Biochemist: The target is an arsenate reductase family protein from Bacilli.

Target sequence: MGLTFYHYPKCGTCRKAKNWLDNNEVSYEEINLVENPPEKEQLREMYRESGLPIRRFFNTSGKKYRELGLKDKIGESSEEELLELLASDGMLIKRPLATDGENITLGFKEKTYEEAWK

Starting minibinder sequence: SKSGFSKKERKKLKDAFEVLENDLDNRMDDFLNEIEETATDKKKGKKMQNEMRKAHWAFLEVVRAKFLKLVD

A model of the two together, with the target as the first chain:
Amino acid sequence: MGLTFYHYPKCGTCRKAKNWLDNNEVSYEEINLVENPPEKEQLREMYRESGLPIRRFFNTSGKKYRELGLKDKIGESSEEELLELLASDGMLIKRPLATDGENITLGFKEKTYEEAWK
Amino acid sequence: SKSGFSKKERKKLKDAFEVLENDLDNRMDDFLNEIEETATDKKKGKKMQNEMRKAHWAFLEVVRAKFLKLVD
């Protein structure tokens, strides 16, 4: 029932989201996305519940995404392969990622957080 | 070092630069998602996303190269 907040300490957007949660007195469990990425099955469940295309779970402008050549490969990869990639390297995952098991948010927009977590 | 920054200063500046890079990447991806949500012509939307992503990476290459020259 509680909110899980996956973040990366060297991410200003994540700090903004965390500050919003703190300022609005929303309780959450904080997890370092790089050290402890969600497992493949957790990501699969979030993806299914989100209703979003799986590519939205990737930071597609990120260095790791570029280094792996995913721009050219993502359309040829199965969902299973993409979930495996996301689970293997938290630097690939769009951050911050927040979920309470029913709702999922990717990235930070104040209005989105107000609608989902307030 | 050629820059004159101490070892401690160089580490601190490099850490701050990594934060800048991560933020720029994340913010660009937000914009690319906005393109996807806004564009009714999906082919035009994807083309715009690809061009903006390419420009973003080229921009960061230039900025990173300059930073490393100045800090090292």

Structural biologist: All structures and binding effects here are computational predictions, not experimental measurements.

Biochemist: Does the first step, D29->T, disrupt the binder's association with the target?

Structural biologist: No, predicted association is promoted. In binder helix 1, aspartate forms a salt bridge with target K94. Threonine gives that up but still rests against target N59 and K94, and hydrogen-bonds to N59 and the backbone of T60 and S61. A compact hydroxyl side chain seems to suit this loop. T29 is carried forward.

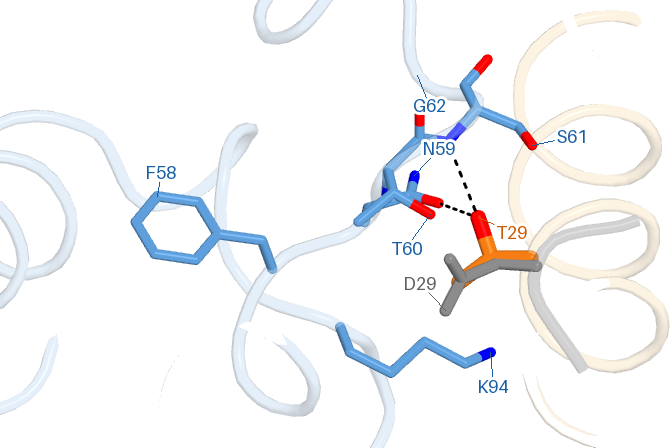
D29->T near target F58, N59, T60, S61, G62 and K94, with the old side chain gray, the new one orange and target residues blue. In every panel, a dashed line is a polar contact in that particular model; the discussion ignores those that don't recur across predictions.

Biochemist: Could D30->V give the binder a tighter hold?

Structural biologist: No, a far looser hold is predicted. In helix 1, D30 pairs with target K94, and valine leaves the binder without a reliable placement. Losing the remaining salt bridge to that lysine may be the cause.

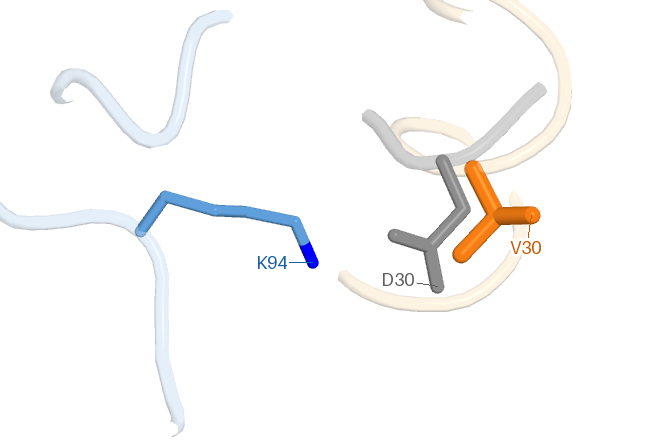
D30->V laid onto the earlier design's pose, beside target K94.

Biochemist: Briefly: E37->D and binding?

Structural biologist: Essentially no predicted effect. The shorter acid in helix 1 loses packing against target R56 but keeps the salt bridge, suggesting that length matters little here. E37 stays in the best design so far.

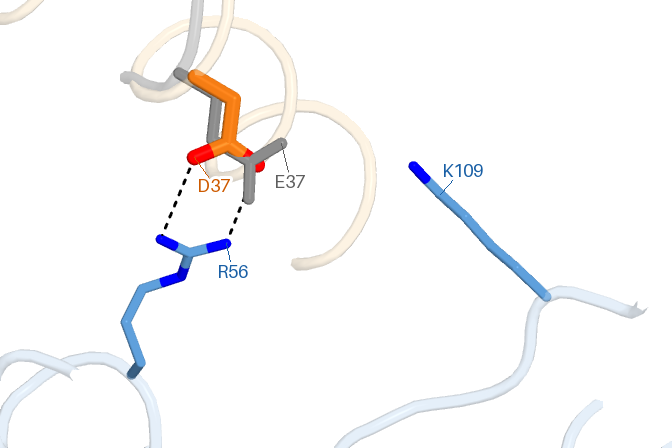
E37->D with target R56 and K109.

Biochemist: Does N26->W disrupt association?

Structural biologist: Yes, severely, in the prediction. N26 in helix 1 hydrogen-bonds to target K94 and the backbone of R95, and lies against R95. With tryptophan, no dependable bound arrangement emerges. Its large ring probably fits this polar site poorly.

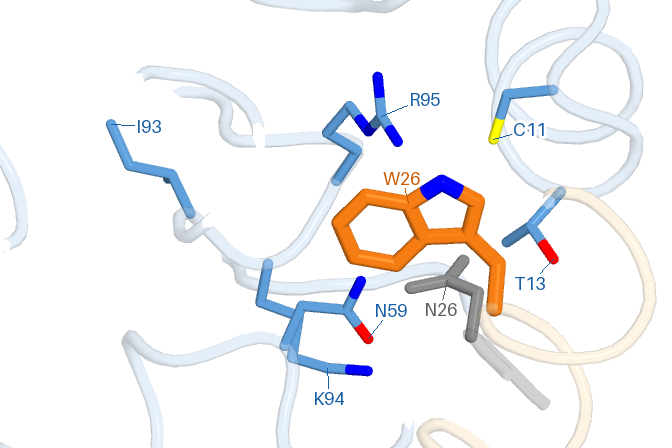
N26->W among target C11, T13, N59, I93, K94 and R95.

Biochemist: Could N22->Y tighten the hold?

Structural biologist: No, the modelled hold is looser. This helix 1 position keeps its backbone hydrogen bond to target R95, and tyrosine adds packing against target M91, so the contacts don't explain the decline.

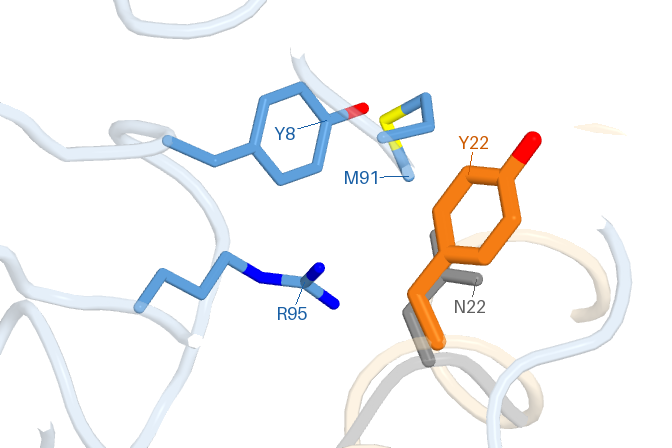
N22->Y with target Y8, M91 and R95.

Biochemist: In short, what does T29->N do to binding?

Structural biologist: It impairs predicted binding. Asparagine still touches target N59 and K94 and hydrogen-bonds to T60, S61 and K94, but lacks threonine's bonds to N59 and the loop backbone. Those particular bonds may matter, though contacts also shift elsewhere.

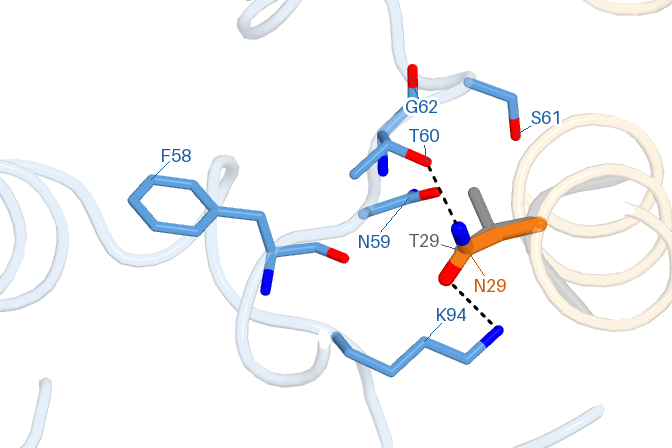
T29->N beside target F58 through G62 and K94.

Biochemist: Does D25->Y + N26->W disrupt association?

Structural biologist: Yes, computed association is much weaker, with no trustworthy placement. In helix 1, D25 normally sits against target S61 and G62 and hydrogen-bonds to the K63 backbone, while binder N26 engages target K94 and R95. Tryptophan alone is already damaging, so tyrosine's share is unclear.

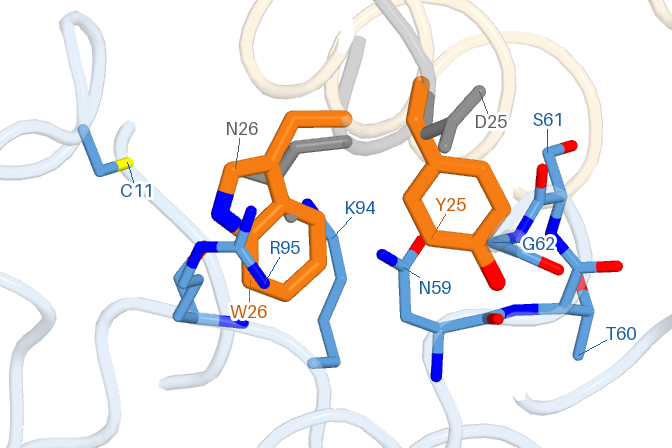
D25->Y + N26->W laid onto the earlier design's pose, near target C11, N59 through G62, K94 and R95.

Biochemist: Could T29->I give a tighter hold?

Structural biologist: No, a much looser one is expected, and the binder's position becomes uncertain. Isoleucine is branched like threonine, but larger and without a hydroxyl. That suggests the target loop at N59 to S61 needs a small hydrogen-bonding partner.

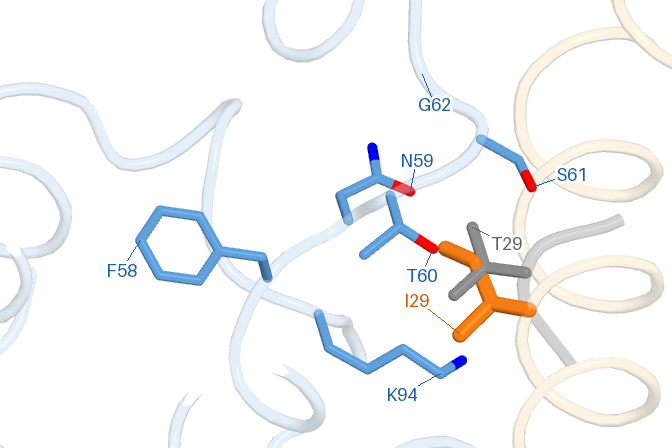
T29->I beside target F58 through G62 and K94.

Biochemist: Briefly: N33->E and binding?

Structural biologist: Little predicted change. Both residues lie against target R56 from helix 1, and glutamate adds packing and a salt bridge with target K94. Meanwhile, binder N26 loses its backbone hydrogen bond to that lysine, among other shifts, so gains and losses may cancel. N33 stays.

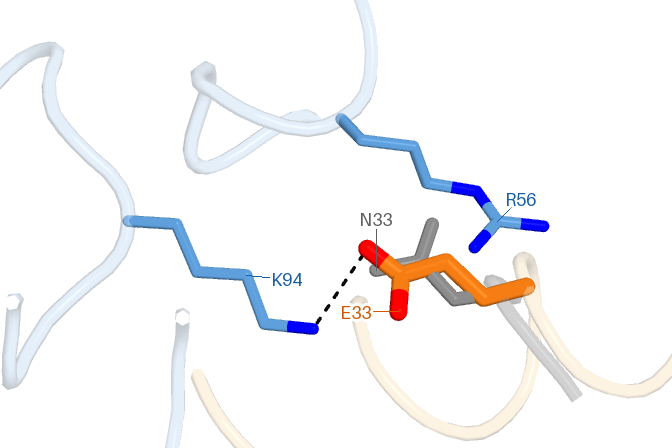
N33->E with target R56 and K94.

Biochemist: Does D25->H disrupt association?

Structural biologist: Yes, predicted association suffers greatly. Histidine still meets target S61 and G62, but bonds to the backbone of S61 instead of K63. Binder W57 also loses its hydrogen bond and packing with target S61. The ring may unsettle that neighboring contact, and losing an acid near target K63 could add to the cost.

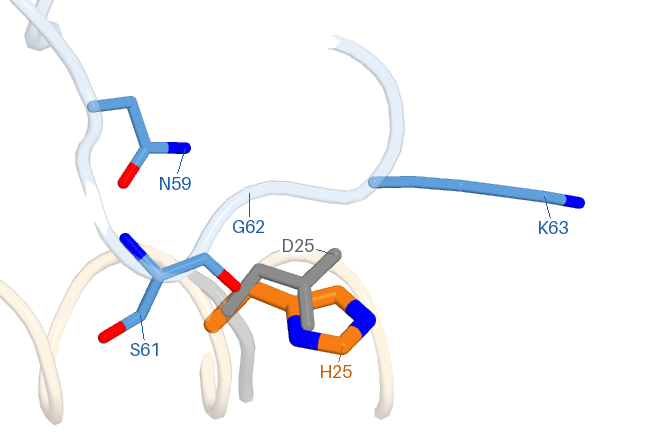
D25->H with target N59, S61, G62 and K63.

Biochemist: Could E61->D strengthen the hold?

Structural biologist: Yes, a tighter hold is predicted. Either acid in binder helix 2 forms a salt bridge with target R66, so that contact alone doesn't explain it. The shorter side chain may adjust how the binder sits, since binder E18 gains bonds to target Y8 and K10. D61 joins T29 in the best design so far.

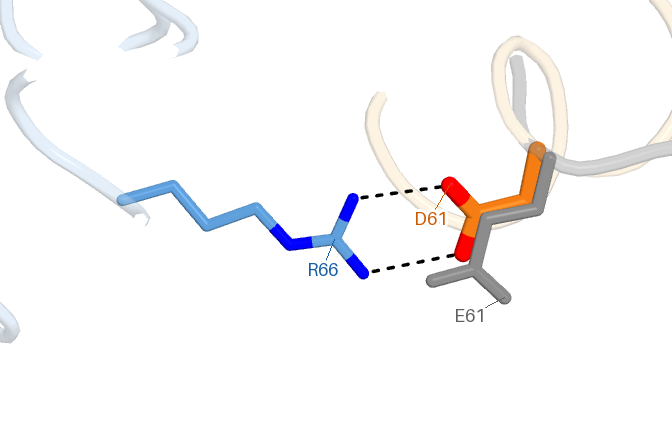
E61->D with target R66.

Biochemist: In brief, how does E37->D + K54->D affect binding?

Structural biologist: It improves predicted binding. D37 keeps the salt bridge to target R56, with less packing. In helix 2, K54 has no steady target contact, whereas D54 pairs with target K71. Since E37->D alone is neutral in an earlier background, the charge reversal is the likelier contributor, although it isn't tested alone. Both mutations are carried forward.

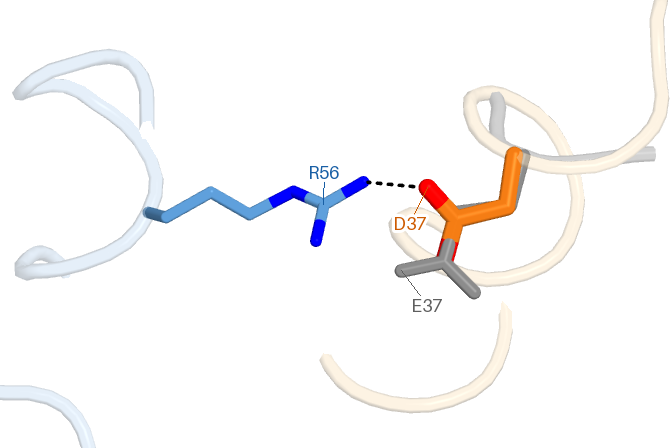
E37->D with target R56.

Biochemist: Does N26->W + R53->L disrupt association?

Structural biologist: Yes, modelled association is far weaker. Tryptophan reaches target T13 and G107 and retains a bond to the R95 backbone, but loses asparagine's bonds to K94. In helix 2, leucine trades arginine's hydrogen bond and packing at target T60 for packing against S61 and K71. Every variant with W26 fares badly, so leucine's own effect is unresolved.

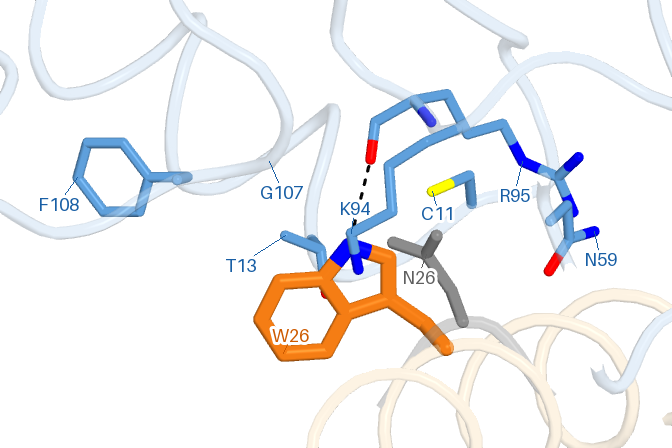
N26->W among target C11, T13, N59, K94, R95, G107 and F108.

Biochemist: Could R64->N give a tighter hold?

Structural biologist: No, the predicted hold stays similar. Arginine in helix 2 puts a positive charge near target K63, while asparagine makes no lasting contact. Any repulsion relieved appears minor, and R64 stays.

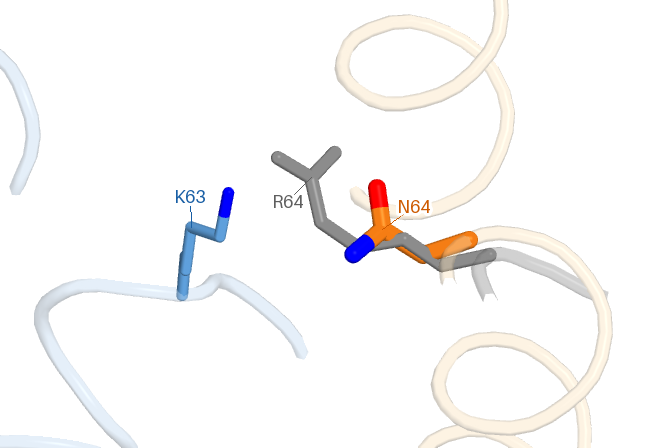
R64->N with target K63.

Biochemist: Briefly: N26->Q + D37->E and binding?

Structural biologist: No appreciable computed effect. Glutamine keeps hydrogen bonds to target K94 and the R95 backbone and adds one to N59. Glutamate keeps the bridge to target R56 and regains packing there. A longer amide seems tolerable at binder position 26, at least in this pairing, but neither mutation is kept.

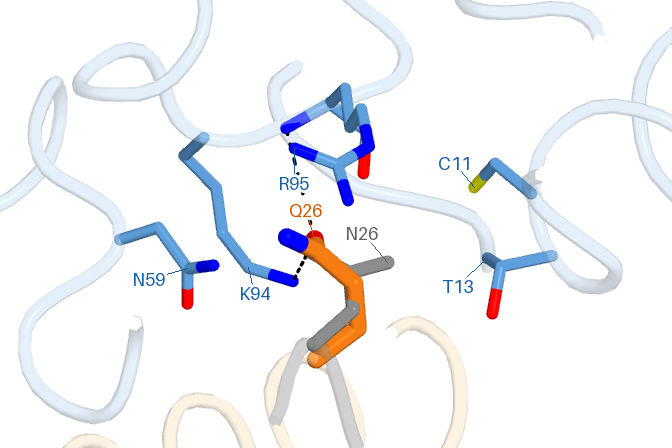
N26->Q with target C11, T13, N59, K94 and R95.

Biochemist: Does N22->D + D23->H disrupt association?

Structural biologist: No, predicted association is about the same. In helix 1, position 22 exchanges a hydrogen bond to the target's K10 backbone for contact with Y8 and a salt bridge with R95. Histidine stays against target G12 but loses aspartate's bonds to T13. These changes may offset each other, and the pair isn't retained.

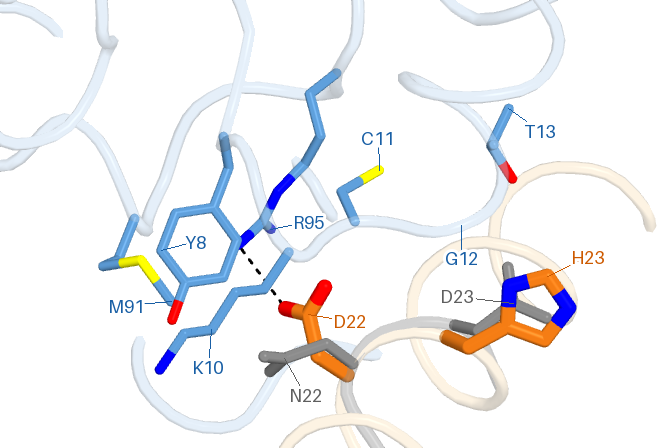
N22->D + D23->H with target Y8, K10 through T13, M91 and R95.

Biochemist: Could D54->S tighten the hold?

Structural biologist: No, a similar hold is expected. Serine only grazes target K71, so the salt bridge looks dispensable. The earlier gain may owe more to removing the binder's lysine from beside that positive charge. D54 stays.

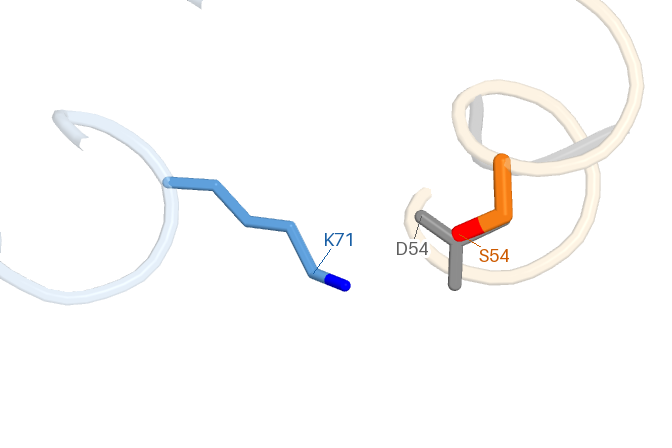
D54->S with target K71.

Biochemist: Which design is best overall?

Structural biologist: The one carrying D29->T + E37->D + K54->D + E61->D. Its predicted binding is far better than the starting design's, and its interface is modelled with confidence.

Final sequence: SKSGFSKKERKKLKDAFEVLENDLDNRMTDFLNEIEDTATDKKKGKKMQNEMRDAHWAFLDVVRAKFLKLVD

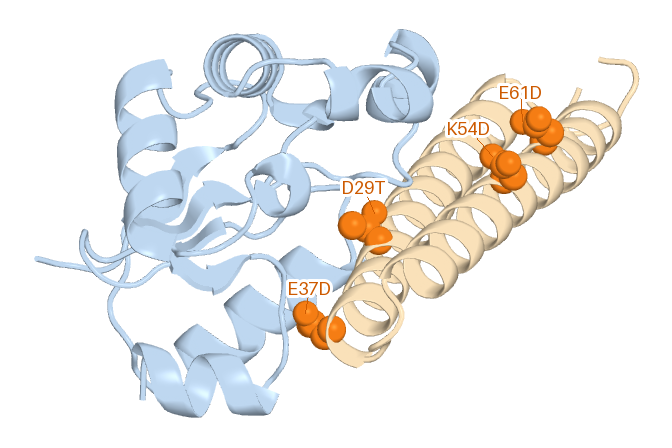
The final complex, with the target pale blue, the binder pale orange and side chains that differ from the start as orange spheres.

Biochemist: What does this target want from a binder?

Structural biologist: The predictions favor compact polar side chains in the middle of helix 1, facing the target's loops at N59 to G62 and K94 to R95. On the binder, that means aspartate at 25, an amide at 26, threonine at 29 and aspartate at 30 to pair with target K94. From helix 2, binder R53 and W57 add hydrogen bonds to the target's T60 and S61 backbone, though neither is varied alone.

Around that center, the predictions favor acids facing the target's positive charges: either aspartate or glutamate at binder 37 for target R56, and aspartate over glutamate at binder 61 for target R66. At binder 54, near target K71, aspartate and serine serve about equally, and both appear preferable to lysine. Binder positions 33 and 64 tolerate the mutations tried.

They disfavor the ring-bearing replacements tried at binder 22, 25 and 26, and the hydrophobic ones at 29 and 30. An extra salt bridge doesn't reliably improve predicted binding, so preserving the close polar fit against the target's loops comes first.